# Reviewing a minibinder against a LytTR family regulator

## The surface to be covered

The binder covers a compact patch of its target where helices, strands and loops meet: a greasy centre ringed by charged side chains. The target is a LytTR family transcriptional regulator from Prevotella sp. P2-180, possibly only one domain of it. LytTR domains are known for binding DNA.

Target sequence: MQTNISFSTYNEMYIVDCEKVIYLEADDHYTHVHYLTGAHFMVPFGLSEVMSSVDNVLSNDSFLLRLGRKYVVNLRAVFHVNTVKQVLVLSDNHGNSYSLNLPKATLRQLIDIMSEKTAHRQV

Starting binder, 75 residues: MTEEEVAVELRQLVKDAREAMRRGEDNEAKRLAQEVYKILADYGSDSEEALEIEEEADALVFEYARRQRRKRRRQ

Structure prediction before any mutation:
């Protein structure tokens, strides 16, 4: 299954492997791409455009969730959510961690979705 | 455009996204929510109204995510 997204300008092509992403961060018309490997680079496309490409590739199996105007986060990397301190901590398996500041309401909703249990029953 | 004019446009986008969600047009609702984020980023407002609109877009994105997870489990 392909999880790569690509972006082109006249002279450049950027290839982003969604499986490697720990989080994306908006920066005006650029997006910071942070990989689980510790690699960090920018693509000259806004976060909403990047997320549209992610959605096209991942479809119904997305582990990348948009959190407000600033971030897209890999749900598999979430280690700690603190609504009082307004902090989300992401961790990889290689000793790196990232602390993101997010509004309390956003973090509350994140806790809810990660705690959600399906109440589906056969009728 | 004034901040008020931007807020009117943003509220219309949220209204349209909610309507799409009610009709089961989840991808359209998500697309409209992404447009809300794009406009908010361009205008950079941290007003109480802009933050409320951003929270409404967040709720749409979270509801979209919940629906996609349910679809995946039913497959």
């Amino acid at each position: 299954m392909q999880t790569n997204i690509s972006f082109s300008t006249y002279n450049e092509m950027y290839i982003v492997d969604c499986e490697k992403v720990i989080y994306l961060e908006a920066d005006d018309h650029y997006t910071h791409v942070h990989y689980l490997t510790g690699a960090h680079f920018m693509v000259p496309f806004g976060l909403s455009e990047v997320m549209s490409s992610v959605d096209n590739v991942l479809s119904n199996d997305s582990f990348l969730l948009r959190l407000g105007r600033k971030y897209v986060v890999n749900l598999r990397a979430v280690f700690h959510v603190n609504t009082v301190k307004q902090v989300l901590v992401l961790s990889d398996n290689h000793g790196n961690s990232y602390s993101l500041n997010l509004p309390k309401a956003t973090l509350r909703q994140l806790i809810d979705i990660m705690s959600e249990k399906t109440a589906h029953r056969q009728v | 455009m004034t901040e008020e004019e931007v807020a009117v446009e943003l509220r219309q986008l949220v209204k349209d996204a909610r309507e799409a969600m009610r009709r089961g047009e989840d991808n359209e609702a998500k697309r409209l929510a992404q447009e809300v984020y794009k406009i908010l980023a361009d205008y950079g407002s941290d007003s109480e109204e802009a933050l409320e609109i951003e929270e409404e877009a967040d709720a749409l994105v979270f509801e979209y995510a919940r629906r996609q997870r349910r679809k995946r489990r039913r497959q």

On the target, Leu65, Leu67, Leu110 and Ile113 form the greasy centre. Arg66 and Arg69 supply positive charge, while Asp55, Asp61 and Glu116 supply negative charge. The binder meets this patch with helix 2, helix 3 and the loop between them. In the starting model, binder Phe62 fills the centre, Glu54 pairs with target Arg69, and Lys30, Arg66 and Arg72 pair with target Asp55, Glu116 and Asp61.

Structures and outcomes alike are computed, not measured: each effect comes from comparing a prediction model's interface scores for the variant and for the template, the best design so far.

## Helix 3 and the loop facing Arg69

Trial 1 combines Glu54Tyr, Glu55Val and Phe62Trp in the binder: likely a much poorer binder than the template, which stays as it is. Glu54 pairs with target Arg69, Glu55 rests on Ala105, and Phe62 sits among Leu65, Leu67, Gln109, Leu110 and Ile113. The variant gives no trustworthy pose, so its new contacts can't be read. Losing the negative charge opposite Arg69 may contribute, but the three mutations can't be separated.

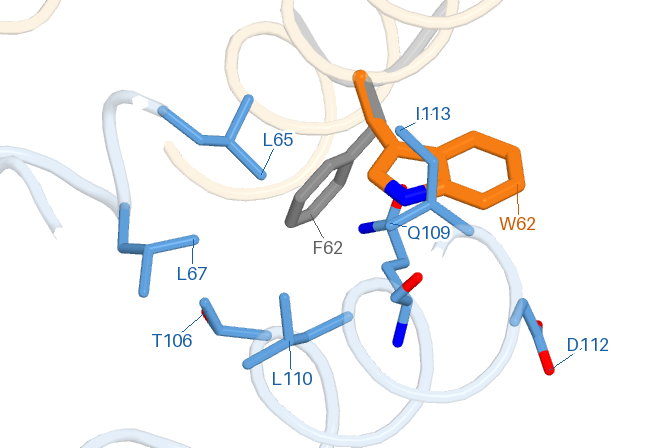
Close-up of Phe62Trp, with the old side chain gray, the new one orange and target residues Leu65, Leu67, Thr106, Gln109, Leu110, Asp112 and Ile113 blue; the variant is laid onto the earlier design's pose. Dashes in these pictures mark polar contacts in a single prediction; the text counts only contacts that most of the models share.

Trial 2 is Ser45Trp, in the loop between the helices. When it is modeled, the predicted complex is essentially unaffected, and the template is kept. Residue 45 holds target Arg69 through a backbone hydrogen bond, and Trp45 still does. That probably explains the tolerance, since the bond doesn't depend on the side chain. Glu55 loses its contact with Ala105, at no visible cost.

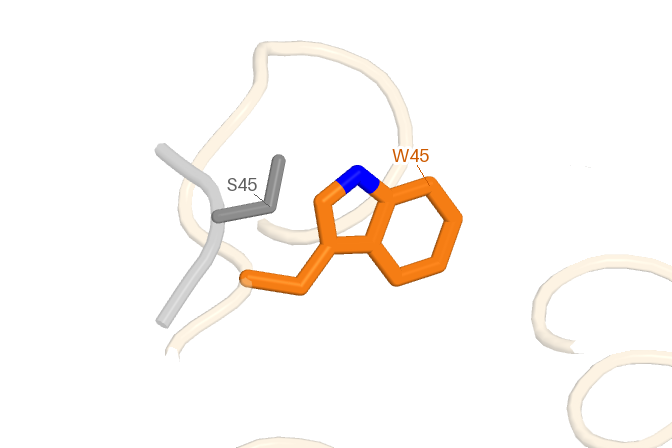
Close-up of Ser45Trp; no target residue is close enough to be drawn.

Trial 3 brings together Tyr37Glu, Glu54Leu and Arg72Tyr. Against the template, the variant is predicted to bind far more weakly, so it is dropped. Tyr37 lies over target Arg66, Gly68 and Arg69; Glu54 pairs with Arg69; Arg72 pairs with Asp61 and hydrogen-bonds to the backbone of Asn60. No reliable pose shows what replaces these contacts. Leu54 and Tyr72 can't form the two salt bridges, a plausible part of the loss.

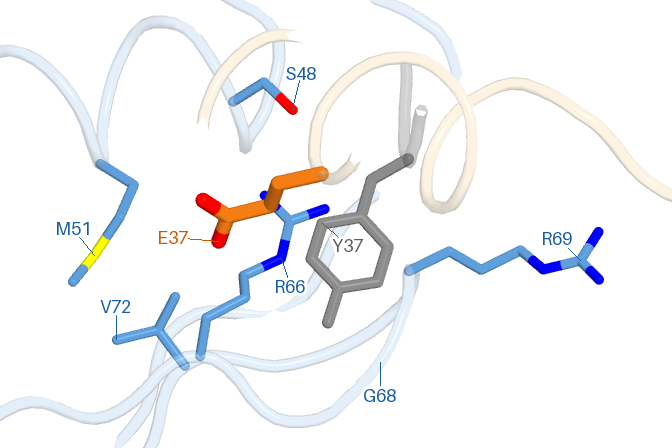
Close-up of Tyr37Glu, laid onto the earlier design's pose, with target residues Ser48, Met51, Arg66, Gly68, Arg69 and Val72.

Trial 4 joins Leu40Val, Asp58Ala and Ala65Arg. With these adopted, the binder is expected to hold the target much more loosely; the template stands. Leu40 lies against target Arg69, Asp58 hydrogen-bonds to Thr106 and the backbone of Gly68, and little Ala65 sits near Leu65 and Ile113. The new pose is too uncertain to read. A large, charged Arg65 beside those greasy residues is one likely problem, though the trial doesn't isolate it.

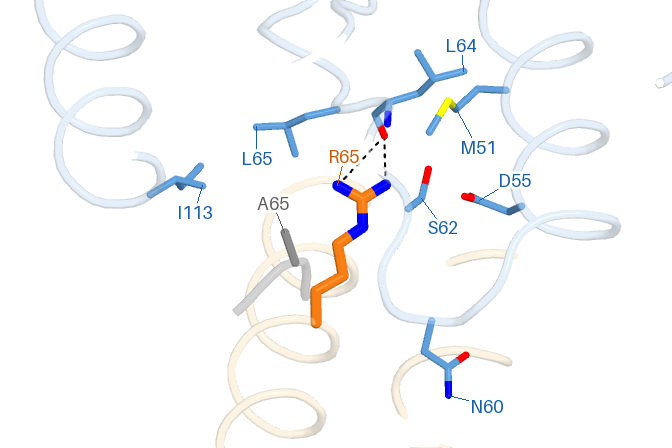
Close-up of Ala65Arg, with target residues Met51, Asp55, Asn60, Ser62, Leu64, Leu65 and Ile113.

Trial 5 tests Ser45Lys, Glu54Ser and Arg66Tyr as a set. The variant behaves as a compromised binder in the prediction and isn't carried forward. Lys45 loses the backbone hydrogen bond to target Arg69, Ser54 keeps only a packing contact there, and Tyr66 gives up the salt bridge with Glu116. Binder Arg73 picks up Glu116 instead, but Asp58 loses its hydrogen bonds to Gly68 and Thr106. Weaker charge pairing is a reasonable inference for the set as a whole.

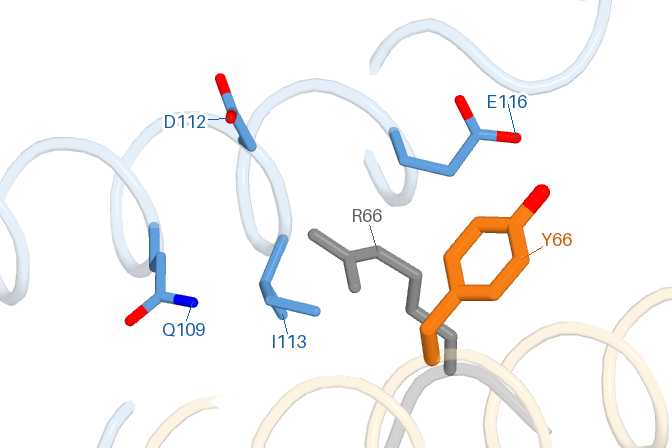
Close-up of Arg66Tyr, with target residues Gln109, Asp112, Ile113 and Glu116.

## Helix positions away from the target

Trial 6 is Glu63Ser, on helix 3: likely a better binder than the template, so it becomes the new template. Neither Glu63 nor Ser63 steadily touches the target. Elsewhere, the backbone of Lys38 gains a hydrogen bond to target Ser48 and Val61 gains packing on Leu65, while Arg72 loses packing on Asp61. These shifts don't show how residue 63 produces the gain.

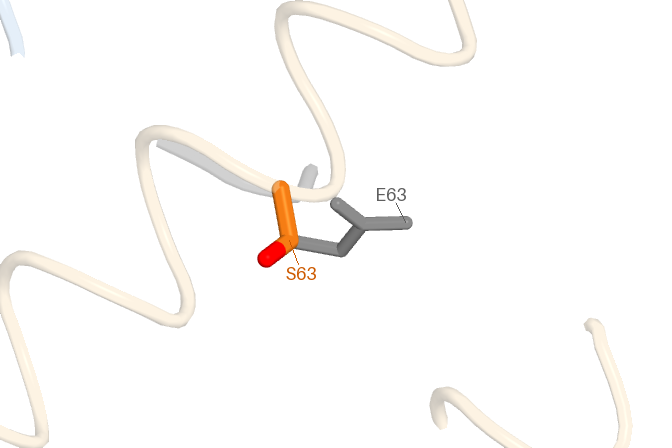
Close-up of Glu63Ser; no target residue is close enough to be drawn.

Trial 7 is Asn27Asp, on helix 2. When it is modeled, the complex is predicted to be destabilized, and the template remains. Again, neither side chain has a steady contact with the target. Val61 loses its packing on target Leu65, and binder Arg69 moves against Lys117. The contacts offer no convincing reason for the loss.

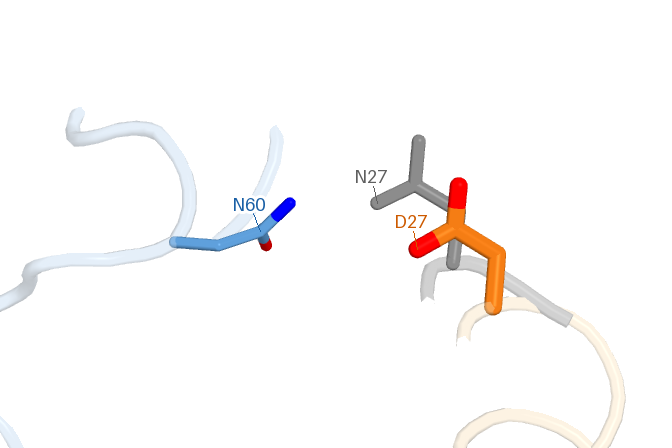
Close-up of Asn27Asp, with target residue Asn60.

## The grip on Arg69 and Ser48

Trial 8 combines Leu40Val, Asp58Asn and Arg69Leu, all in the binder. The variant is predicted to bind far more weakly than the template, which is retained. Val40 still packs on target Arg69 but loses its backbone hydrogen bond. Asn58 keeps only loose contacts where Asp58 had hydrogen bonds to Gly68 and Thr106, and Leu69 shifts from Ile113 to Glu116 and Lys117. Ser45 and Asp46 also lose their polar links to target Arg69. That broad loss of grip probably matters, whichever mutation causes it.

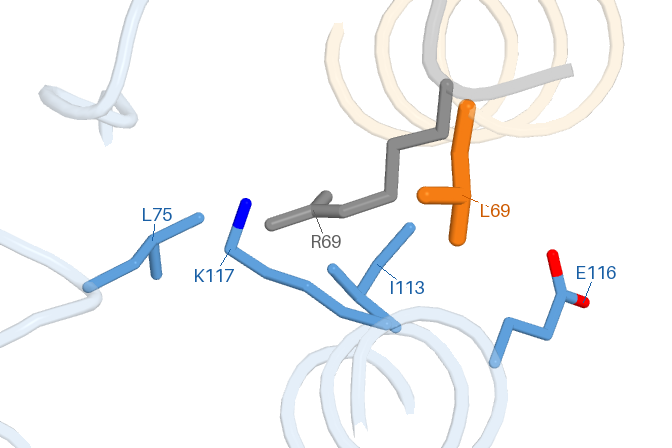
Close-up of Arg69Leu, with target residues Leu75, Ile113, Glu116 and Lys117.

Trial 9 is Gln34Thr, on helix 2. Once it is adopted, the binder is expected to hold the target more loosely, so the template stays. Gln34 hydrogen-bonds to target Arg66, packs on Met51 and offers a backbone hydrogen bond to Ser48; Thr34 keeps only a faint contact with Ser48. The shorter side chain probably can't replace Gln34's reach. Lys38 and Val61 lose contacts too, while Tyr64 gains a hydrogen bond to Asn60.

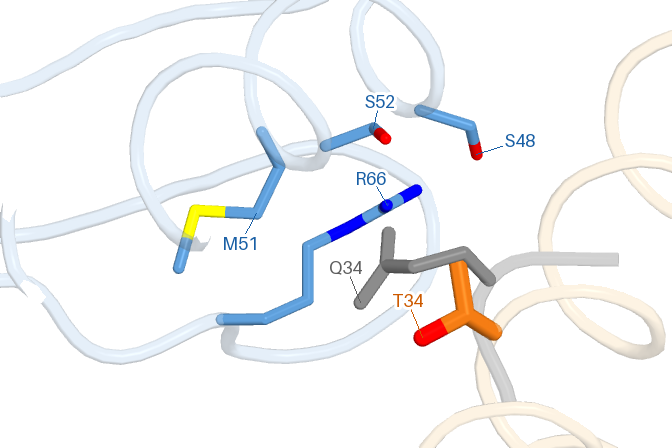
Close-up of Gln34Thr, with target residues Ser48, Met51, Ser52 and Arg66.

Trial 10 makes Leu40Val alone. The variant behaves as a badly compromised binder in the prediction, and the template is unchanged. Val40 still packs on target Arg69, but its backbone hydrogen bond goes, as do the Ser45 backbone bond, the Asp46 salt bridge and Glu54's packing on Gly68. The same losses appear in trial 8, so this one mutation is enough to produce them. The smaller Val may fill the space beside Arg69 less well.

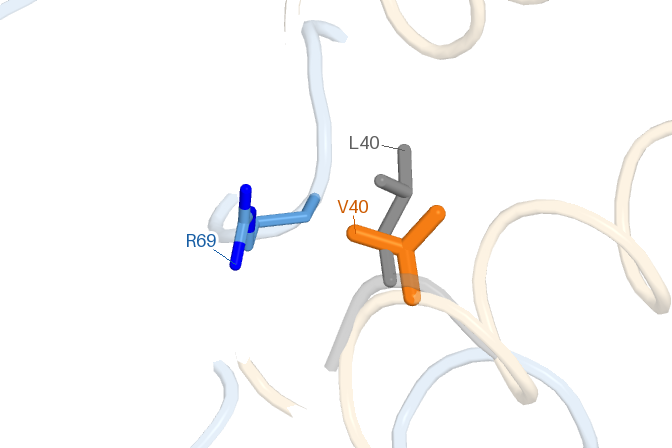
Close-up of Leu40Val, with target residue Arg69.

## Along helix 3 toward Glu116

Trial 11 sets Ser45Glu, Phe62Met and Gln68Ile together in the binder: likely a poorer binder than the template, which is kept. Met62 retains most of Phe62's greasy contacts, losing only Thr106, and Ile68 still packs on target Asn60. Glu45, however, loses the backbone hydrogen bond to Arg69 and only grazes it. That lost bond is the clearest candidate, though the mutations aren't separated.

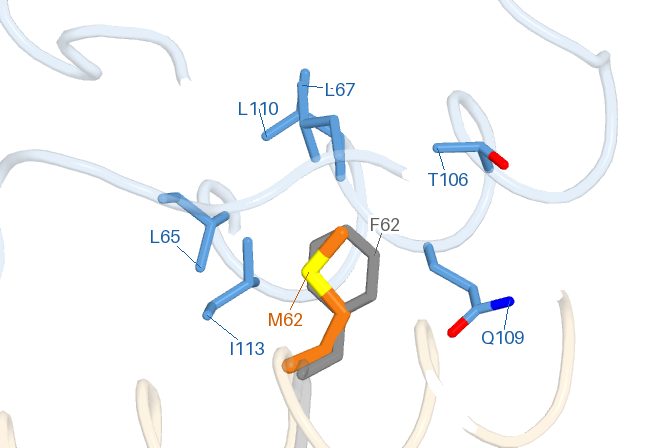
Close-up of Phe62Met, with target residues Leu65, Leu67, Thr106, Gln109, Leu110 and Ile113.

Trial 12 is Gln68Ser. When it is modeled, the predicted complex is practically unchanged, and the template stays. Ser68 is too short to keep Gln68's packing on target Asn60, so that contact seems to contribute little. Nearby, binder Arg69 packs on Lys117 and Arg73 hydrogen-bonds to the backbone of Glu116.

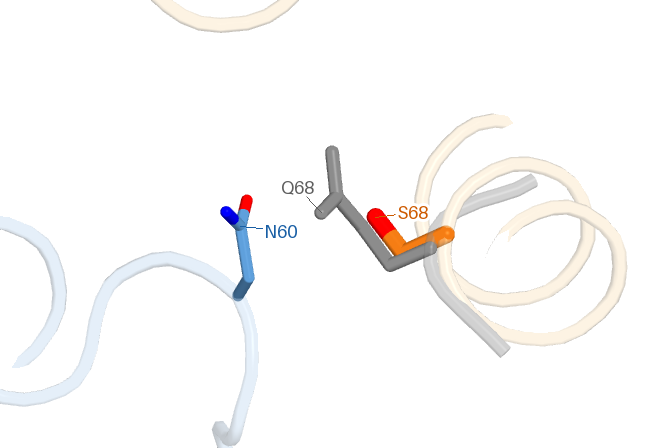
Close-up of Gln68Ser, with target residue Asn60.

Trial 13 joins Lys38Trp, Ala50Lys and Arg66Asn. The variant is predicted to bind much more weakly than the template and is set aside. Lys38 offers a backbone hydrogen bond to target Ser48, Ala50 lies near Arg69, and Arg66 pairs with Glu116 and hydrogen-bonds to Gln109. The variant's pose can't be trusted. Lys50 would bring positive charge toward positive Arg69, one possible cause among three.

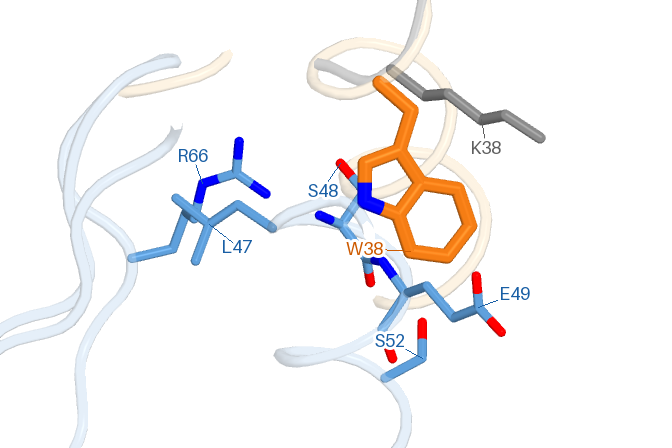
Close-up of Lys38Trp, laid onto the earlier design's pose, with target residues Leu47, Ser48, Glu49, Ser52 and Arg66.

Trial 14 combines Lys30Ile, Glu54Pro and Arg66Lys. With them adopted, the binder is expected to hold the target far more loosely; the template is retained. Lys30 lies near target Asp55 and Ser59, Glu54 pairs with Arg69, and Arg66 pairs with Glu116. No dependable pose emerges. Proline tends to disrupt helices, and here it also removes Glu54's charge, so it is a strong suspect but not a proven one.

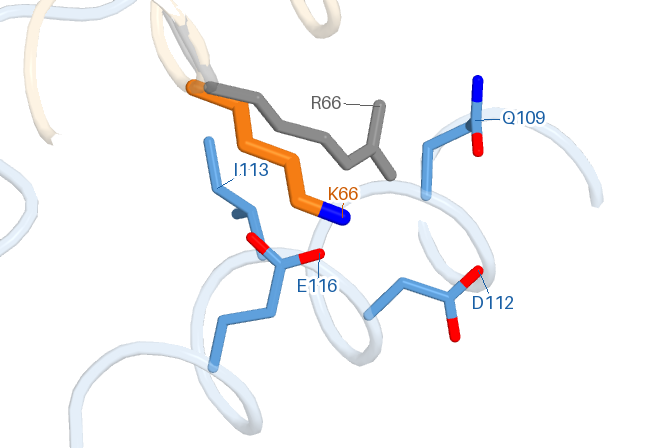
Close-up of Arg66Lys, laid onto the earlier design's pose, with target residues Gln109, Asp112, Ile113 and Glu116.

## Gly68, Asp55 and the greasy centre

Trial 15 is Asp58Thr, on helix 3. The variant behaves as an improved binder in the prediction and becomes the template. Thr58 exchanges Asp58's hydrogen bonds to Thr106 and the backbone of Gly68 for packing on Thr106. Tyr37 now hydrogen-bonds to Gly68's backbone, and binder Arg69 to that of Ile113. Gln34 and Lys38 lose their backbone bonds to Ser48. An uncharged side chain with a methyl group may simply suit this spot better.

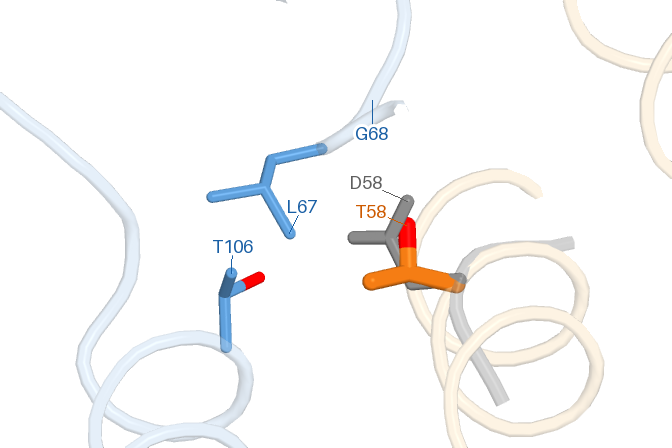
Close-up of Asp58Thr, with target residues Leu67, Gly68 and Thr106.

Trial 16 makes Lys30Tyr, Tyr37Leu and Phe62Leu in the binder: likely a better binder than the template, and so the new one. Tyr30 replaces a salt bridge to target Asp55 with a hydrogen bond and packing. Leu37 still covers Arg66 and Gly68 but can't hydrogen-bond to Gly68's backbone; Thr58 now does. Leu62 keeps every Phe62 contact except Leu110. Preserved greasy packing may help, but the three mutations share the credit.

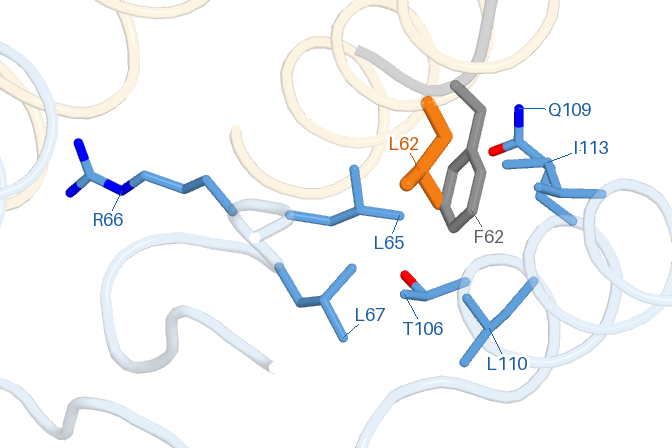
Close-up of Phe62Leu, with target residues Leu65, Arg66, Leu67, Thr106, Gln109, Leu110 and Ile113.

Trial 17 is Glu35Arg, on helix 2. When it is modeled, the predicted complex is about as stable as before, so the template isn't replaced. Neither side chain steadily touches the target, which fits the small effect. Val61 loses packing on target Arg66 and Arg73 loses its salt bridge with Glu116, without a clear penalty.

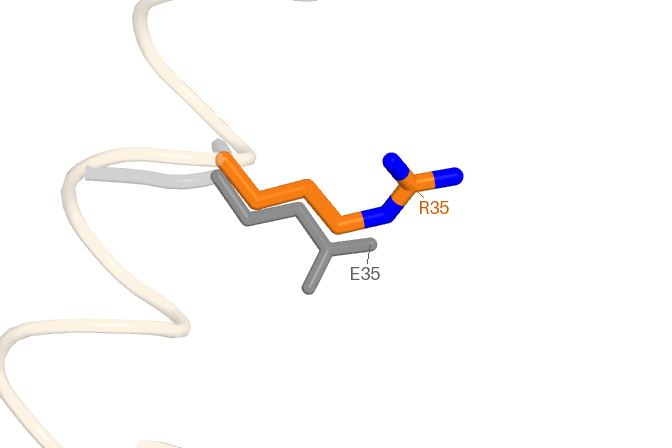
Close-up of Glu35Arg; no target residue is close enough to be drawn.

## The design that stands

The best design is the one from trial 16, carrying Lys30Tyr, Tyr37Leu, Asp58Thr, Phe62Leu and Glu63Ser. It is predicted to be a far better binder than the start, with a confidently modelled interface.

Final binder: MTEEEVAVELRQLVKDAREAMRRGEDNEAYRLAQEVLKILADYGSDSEEALEIEEEATALVLSYARRQRRKRRRQ

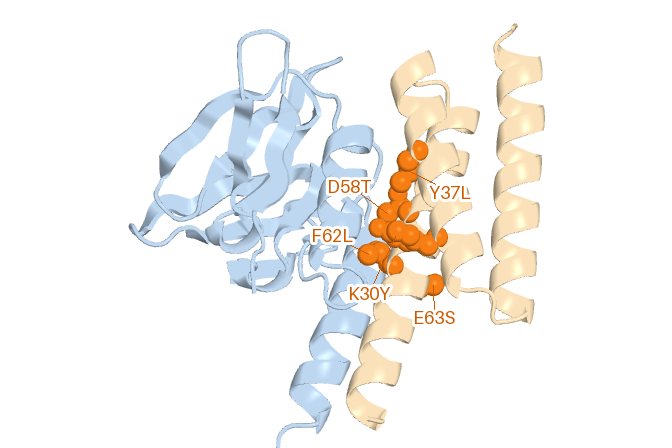
The whole final complex, target pale blue and binder pale orange, with side chains that differ from the start shown as orange spheres.

## What this target wants from a binder

The predictions favor a firm hold on target Arg69. Leu40 is the best-supported position, because Val alone costs a great deal. Position 45 tolerates Trp, which keeps the backbone hydrogen bond; the sets with Lys or Glu lose both that bond and predicted affinity. Keep Glu54 acidic: every set replacing it fares worse, though none tests it alone. Avoid proline there, and be wary of added positive charge near Arg69.

At the greasy centre, position 62 wants a hydrophobic side chain. Leu belongs to a successful set, while the Trp and Met sets do worse for reasons that remain unseparated. Thr58 is favored on its own evidence. Gln34 should stay in place of Thr; its hydrogen bond to target Arg66 survives in the final model, while its backbone bond to Ser48 appears dispensable.

Around the rim, Tyr30 suits Asp55 and Leu37 suits Arg66 and Gly68, both with credit shared. Arg66 and Arg72 are sensible to keep opposite Glu116 and Asp61, though their replacements were tested only in sets. Positions 35 and 68 look permissive. Positions 27 and 63 matter in the predictions without touching the target, a reminder that contacts alone don't explain everything here.